Scientist: The target is a cupin type-2 domain-containing protein from Hypocreales, and the binder is an 84-residue minibinder.
Target sequence: MGLGAKTPLRRVVTYHKGATSALLSDSELQPVSAFASDAVTLWQNSKYPAELVDKDPVGSTPVIYTPGSLIRVVDFPANSKGHNHRTASLDYGIVFEGELELVLEDGSRTIVRAGDLVVQQATMHQWNNLTDKPARVIFVLLASERTVNGVDVGEVGVPEKYLPQH
Starting binder sequence: NIREELKEELEEAQEWFQEQQEEAEEEFKEEHGGGGEAAEEFAEVQEASFEAMEENMDQVEELPPDATDEELRWYLYSLITADQ

Predicted structure:
Amino acid sequence: MGLGAKTPLRRVVTYHKGATSALLSDSELQPVSAFASDAVTLWQNSKYPAELVDKDPVGSTPVIYTPGSLIRVVDFPANSKGHNHRTASLDYGIVFEGELELVLEDGSRTIVRAGDLVVQQATMHQWNNLTDKPARVIFVLLASERTVNGVDVGEVGVPEKYLPQH
Amino acid sequence: NIREELKEELEEAQEWFQEQQEEAEEEFKEEHGGGGEAAEEFAEVQEASFEAMEENMDQVEELPPDATDEELRWYLYSLITADQ
């Protein structure tokens, strides 16, 4: 396992307990294996403006099929290549640790490193970790429109039977 | 049993994912003349995906017993799209 692979994260959540501010939770989250990476969702909501809640909403409806958002940490294993795909979301990527290659449809390959910021506007892409150390990115996703200039920019890279209906 | 059905779906999704990786490898060979280091790197990534499957099966047992079919379907979706 590379450096920091699946390193737990501390999540501190505040909320409105009646008329006062208080701590809802202070817990440790563990990234879990997914197909191309390891990941853990830290928080999500399904509405804009966001609902302020008193229980953990994680595991609910995927944000890209609601007018909501989520924040997720993704660990990319050393010497790994992701899959070429697209999600209908505006993504803010904060490279927290390591280095990644972002590959786009025009053939461009861009190296991003810890401290770099990525704004991904529902583009087909592939994330590669060409280094011998794991990388970590914090992603914030906002559901996006699914058509740009008459062209569909919706979901690609997921079998139809696993997509939400509509 | 819903958990057993989800495990079967997970195996099918992983097989599909591996096929996508194989297609990507074949397209790479067509562009770069086949074989070589790049093709071996793609194959190594696919082998690592098999090792992750055991963890995914264990994760299915950690899901709430009252999870709905929709929530379980979202779990599979999240595995495919986790890398954003």
All structures and outcomes discussed here are computer predictions, not laboratory measurements. The first candidate carries three substitutions: Ala52 to Ile and Glu55 to Asp in helix 2, and Leu76 to Trp in helix 3. How does it fare?

Colleague: It scores below the parent sequence, which stays as it is. In the parent, Ala52 only grazes the target's Ser33 and Ala34, Glu55 forms a salt bridge with target Lys6 and a hydrogen bond to Ser33, and Leu76 packs against target Tyr162. The candidate's pose is too uncertain to show new contacts. Perhaps the larger side chains fit poorly, but the three changes can't be separated.

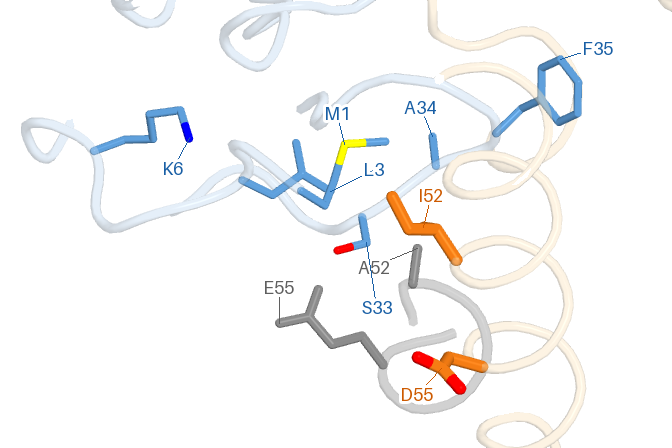
Ala52 to Ile and Glu55 to Asp, near target residues Lys6, Ser33 and Ala34, with the old side chains in gray, the new ones in orange and the target in blue. Each close-up shows one of several predicted models, with close polar atoms joined by dashes; the text follows the consensus of the predictions, so the two can differ.

Scientist: Next, Asp69 to Glu in helix 3 and Asp83 to Gly in the C-terminal loop?

Colleague: This pair is predicted to be harmful, so the parent sequence is kept. Asp69 has no steady contact to lose. Asp83 packs on the target's Ala36 and hydrogen-bonds to its His85. Glycine has no side chain to do either, which may be the reason, though the new pose is not reliable enough to confirm it.

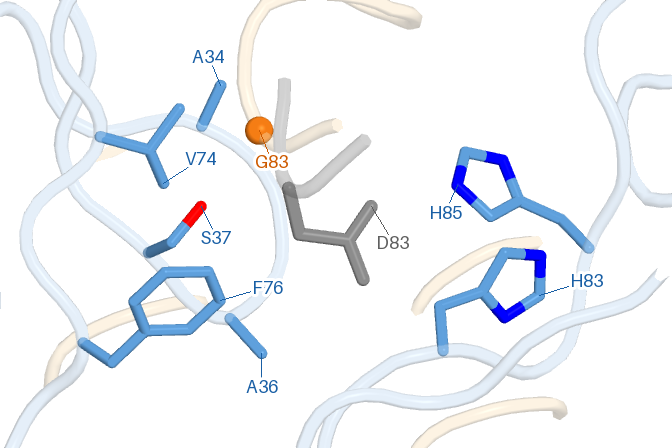
Asp83 to Gly, near target residues Ala36, His83 and His85.

Scientist: What about Glu71 to Asp, alone, in helix 3?

Colleague: It is predicted to boost binding and becomes the new parent sequence. The contacts hardly say why: Glu71 merely brushes target Gly59, and Asp71 has no steady contact at all. Elsewhere, the binder's Ile80 gains packing on target Pro159. As the only substitution, it earns the credit, but the mechanism stays open.

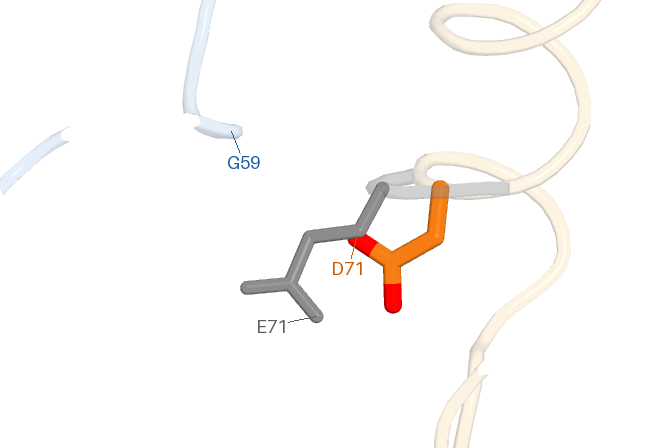
Glu71 to Asp, near target residue Gly59.

Scientist: Now Leu10 to Asn in helix 1, with Ala52 to Leu in helix 2?

Colleague: By the score it is far inferior, and it is dropped. Leu10 packs on target Phe35, while Ala52 lies only loosely near Ser33 and Ala34. No trustworthy pose emerges for the candidate. Polar asparagine is probably a poor partner for Phe35, but the larger residue at 52 may share the blame.

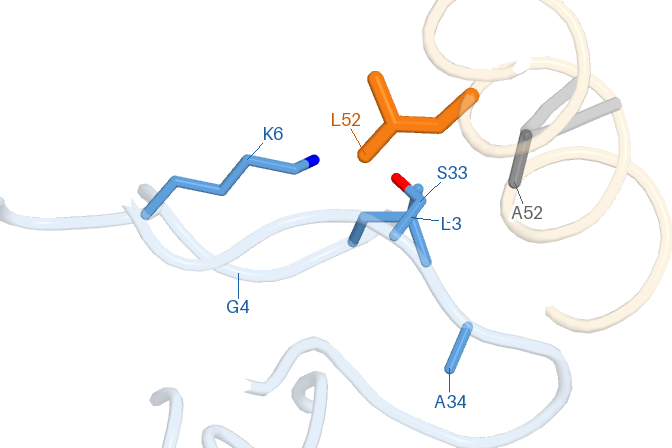
Ala52 to Leu, laid onto the earlier design's pose, near target residues Leu3, Ser33 and Ala34.

Scientist: Then two in helix 2: Ser49 to Gln and Glu55 to Asp?

Colleague: Together they are predicted to be helpful, and both are carried forward. The contacts don't explain it. Residue 49 is only marginally in touch with target Phe35 before and after, and Asp55 gives up Glu55's salt bridge with Lys6 and hydrogen bond to Ser33, keeping just a loose approach to both.

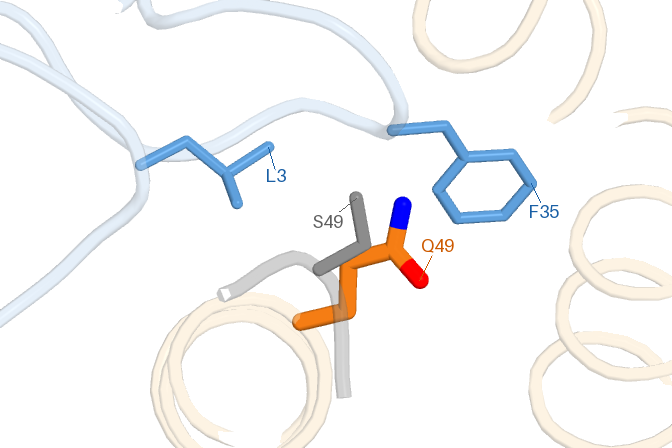
Ser49 to Gln, near target residues Leu3 and Phe35.

Scientist: Ala13 to Leu in helix 1, plus Tyr77 to Trp in helix 3?

Colleague: The candidate scores far below the parent sequence, which stands. Leu13 keeps Ala13's packing on target Phe35 and Tyr162 and adds Pro159. Tyr77 hydrogen-bonds to target Tyr65 and Glu155; Trp77 loses both bonds and packs on Ile64, Tyr65 and Thr87 instead. The binder's Glu9 also loses its salt bridge with Lys161. The added bulk may disturb the fit, but which substitution does so is unclear.

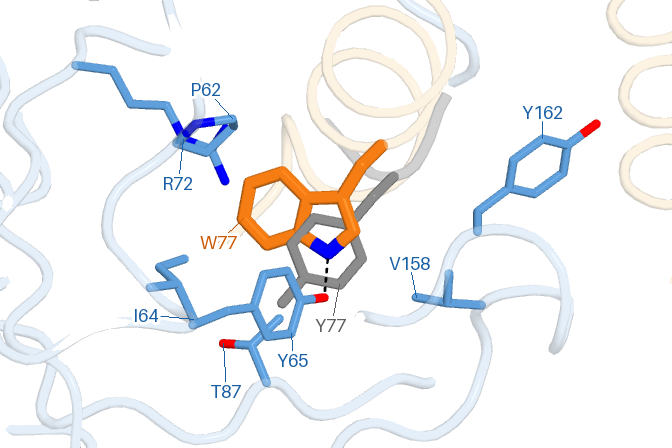
Tyr77 to Trp, near target residues Ile64, Tyr65, Thr87 and Val158.

Scientist: Gln14 to Gly in helix 1 and Asp55 to Lys in helix 2?

Colleague: That pair is predicted to diminish binding, and the parent sequence remains. Gln14 packs on target Phe35, whereas Gly14 hardly reaches it. Lys55 packs on Ser33 but brings a positive charge close to the target's Lys6, and that repulsion is a likely part of the cost.

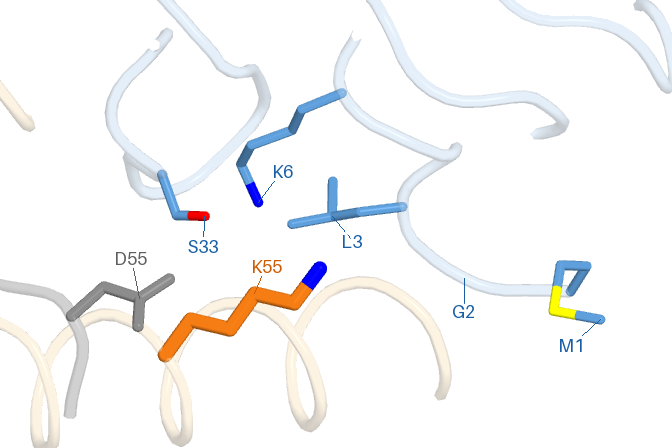
Asp55 to Lys, near target residues Lys6 and Ser33.

Scientist: Three at once: Val45 to Asn and Met57 to Ala in helix 2, with Asp83 to Gly in the loop?

Colleague: Taken together they look harmless, scoring about level with the parent sequence, which is retained. Asn45 gains packing on target Pro77 and a hydrogen bond to the backbone of Ala78. Gly83 loses Asp83's packing on Ala36 and Phe76 and its hydrogen bond to the backbone of His83. Residue 57 has no steady contact either way. Gains and losses may simply offset.

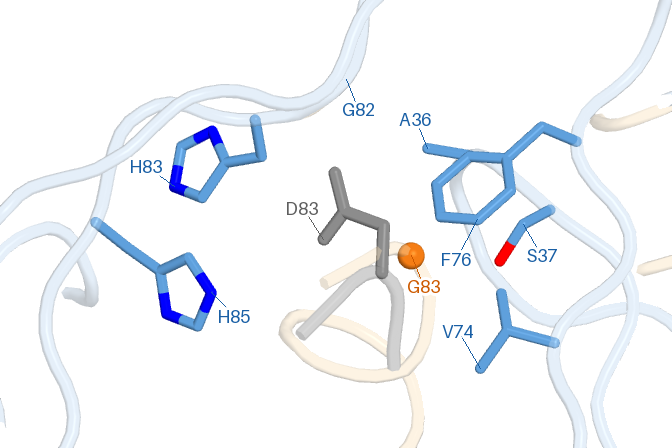
Asp83 to Gly, near target residues Ala36, Phe76 and His83.

Scientist: Asn56 to Ser in helix 2 and Tyr77 to Gln in helix 3?

Colleague: This one is far inferior by the score and goes no further. Asn56 hydrogen-bonds to the backbone of target Ser33, and Tyr77 packs on Glu155, Val158 and Pro164. The candidate has no dependable pose. Glutamine lacks an aromatic ring to cover that patch, a plausible reason, though Ser56 could contribute.

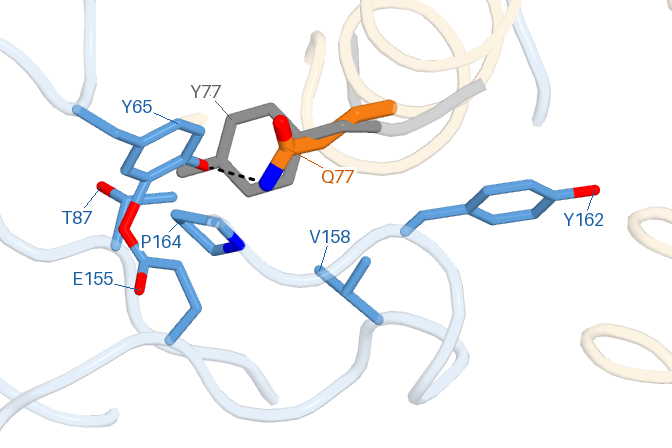
Tyr77 to Gln, near target residues Tyr65, Glu155, Val158 and Pro164.

Scientist: Two neighbors in helix 1: Glu12 to Lys and Ala13 to Glu?

Colleague: Predicted to be strongly harmful, so the parent sequence stays. Glu12 forms a salt bridge with target Lys161, and Ala13 packs on Phe35 and Tyr162. The new pose can't be trusted, but Lys12 would set like charges against each other at Lys161, and this probably hurts. The share due to Glu13 is unknown.

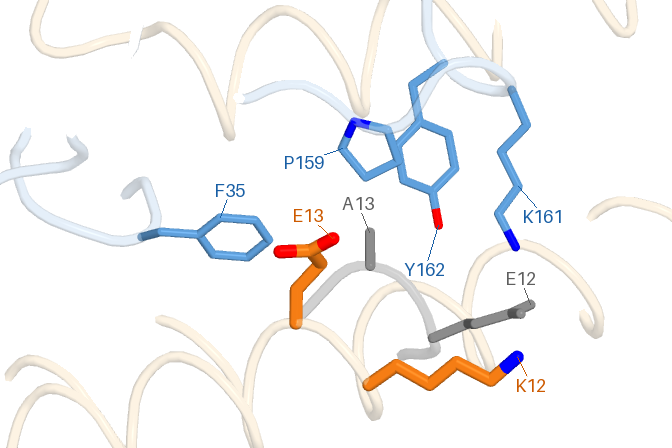
Glu12 to Lys and Ala13 to Glu, near target residues Phe35, Lys161 and Tyr162.

Scientist: Asp55 to Thr in helix 2, with Leu76 to Phe in helix 3?

Colleague: It scores far below the parent sequence and is set aside. Asp55 is only loosely near target Lys6 and Ser33, while Leu76 packs on Tyr162. With no reliable pose for the candidate, the contacts can't settle the cause; phenylalanine may be too large beside Tyr162.

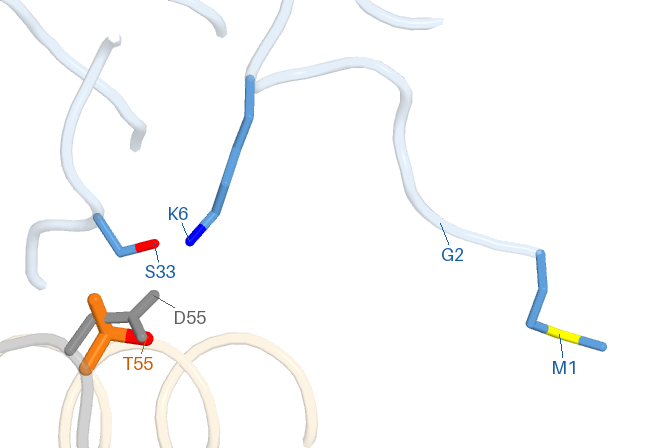
Asp55 to Thr, near target residues Lys6 and Ser33.

Scientist: Phe17 to Tyr in helix 1, and Asp55 back to Glu in helix 2?

Colleague: The pair is superior by the score, and both substitutions enter the parent sequence. Tyr17 still packs on target Phe35 and His83, though not on Ala36. Glu55 makes no steady contact this time. The binder's Phe42 gains packing on Asn79 and Leu130. Tyr17 keeps the aromatic ring, which may be why the change is tolerated, but the source of the gain isn't isolated.

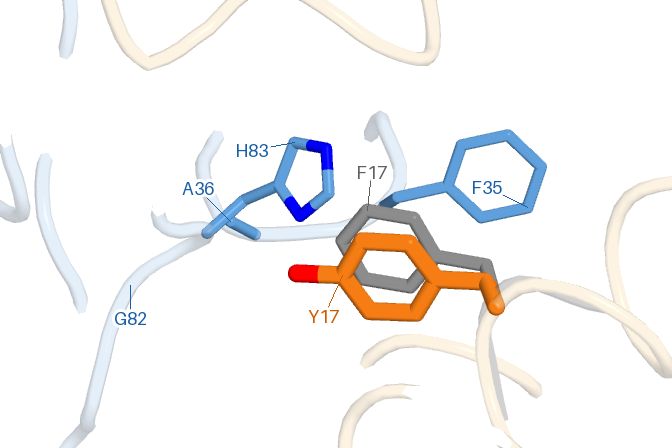
Phe17 to Tyr, near target residues Phe35, Ala36 and His83.

Scientist: Asn56 to Gln in helix 2, again with Asp83 to Gly in the loop?

Colleague: A large drop is predicted, and the parent sequence is unchanged. Gln56 trades packing on target Val32 for packing on Ser33 and Phe35 and a hydrogen bond to the backbone of Ala34. Gly83 keeps its own backbone's hydrogen bond to Ser37 but loses the side chain's packing on Ala36 and Phe76 and its bond to the backbone of His83. Those losses may matter, yet Gln56 can't be cleared.

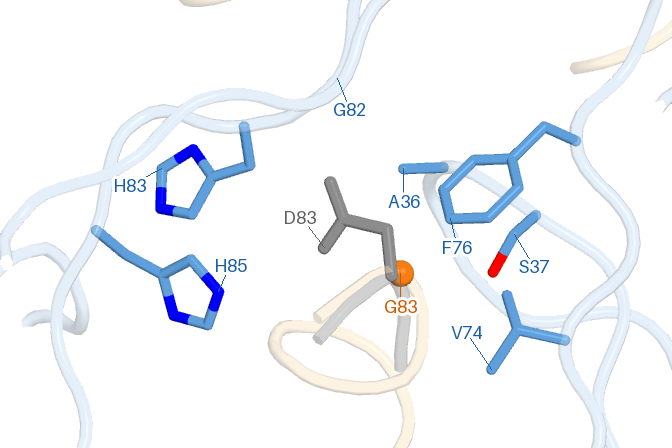
Asp83 to Gly, near target residues Ala36, Ser37, Phe76 and His83.

Scientist: His32 to Lys in helix 1, with Tyr75 to Phe and Tyr77 to Phe in helix 3?

Colleague: The trio is predicted to boost binding, and all three are carried forward. Lys32 just reaches target Asn79, and residue 75 has no steady contact before or after. Phe77 loses Tyr77's hydrogen bond to Glu155 and its packing on Pro164, but still packs on Tyr65, Glu155 and Val158. Elsewhere, the binder's Glu27 gains a salt bridge with Lys81. Keeping the ring at 77 seems to suffice, though no single change can take the credit.

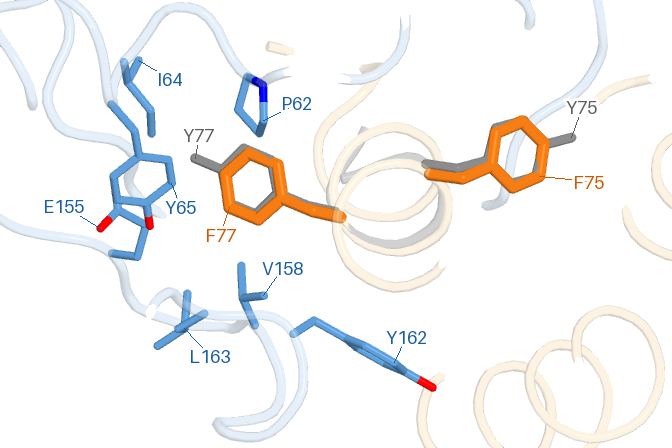
Tyr77 to Phe and Tyr75 to Phe, near target residues Tyr65, Glu155 and Val158.

Scientist: And Glu27 to Asp in helix 1 with Thr81 to Ser in helix 3?

Colleague: Far below the parent sequence by the score, so neither is kept. Glu27 forms salt bridges with target Lys81 and Arg109; the shorter Asp27 only comes near Lys81. Thr81 packs on His85 and Thr87, whereas Ser81 makes just glancing contacts. Lost reach at 27 is a reasonable suspect, but the two aren't tested apart.

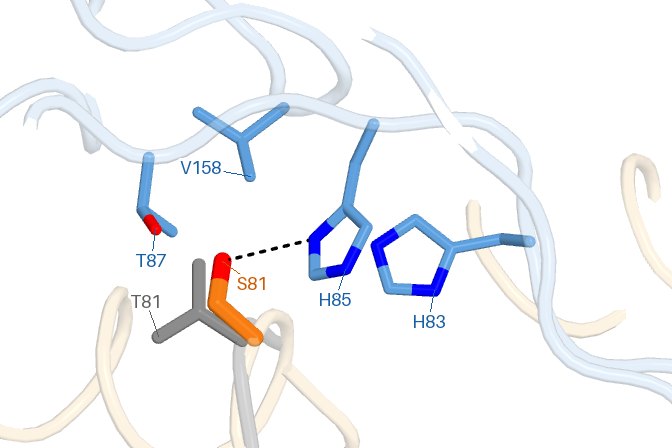
Thr81 to Ser, near target residues His85 and Thr87.

Scientist: Which design stands as the best overall?

Colleague: The parent sequence from before that last candidate, predicted to be far superior to the start. It carries Phe17 to Tyr, His32 to Lys, Ser49 to Gln, Glu71 to Asp, Tyr75 to Phe and Tyr77 to Phe.
Final binder sequence: NIREELKEELEEAQEWYQEQQEEAEEEFKEEKGGGGEAAEEFAEVQEAQFEAMEENMDQVEELPPDATDEDLRWFLFSLITADQ

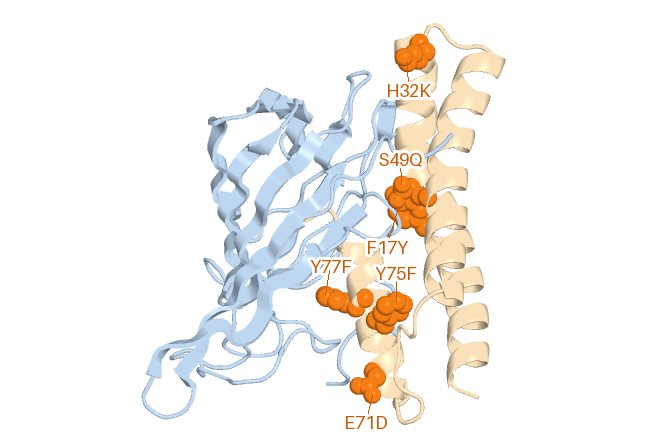
The whole final complex, with the target in pale blue, the binder in pale orange and the side chains that differ from the start as orange spheres.

Scientist: So what does this target want from a binder?

Colleague: The predictions favor three kinds of contact. First, acids on helix 1 facing the target's basic residues: Glu9 and Glu12 at Lys161, Glu27 and Glu31 at Lys81, with Glu27 also at Arg109. Lysine at 12 and the shorter aspartate at 27 both appear in badly scoring pairs.

Second, a fitted greasy surface. Ala13 and Tyr17 meet Phe35, Leu76 meets Tyr162, and Leu79 and Ile80 pack nearby. Position 13 seems to want a small, uncharged residue, and 76 a leucine rather than a larger aromatic. At 77, phenylalanine sits in the best design, while tryptophan and glutamine appear in losing pairs.

Third, polar groups at the edges. In the final model, Gln49 hydrogen-bonds to Asp38 and to the backbones of Ala34 and Ser37, Asp83 to the backbone of His83, and Gln84 to Thr87, Ser89 and Asp91. Glycine at 83 never helps in three combinations, though one is neutral. Position 55 accepts glutamate or aspartate, while lysine and threonine appear only in losing pairs. Most of these lessons come from combined substitutions, so they are leads, not rules.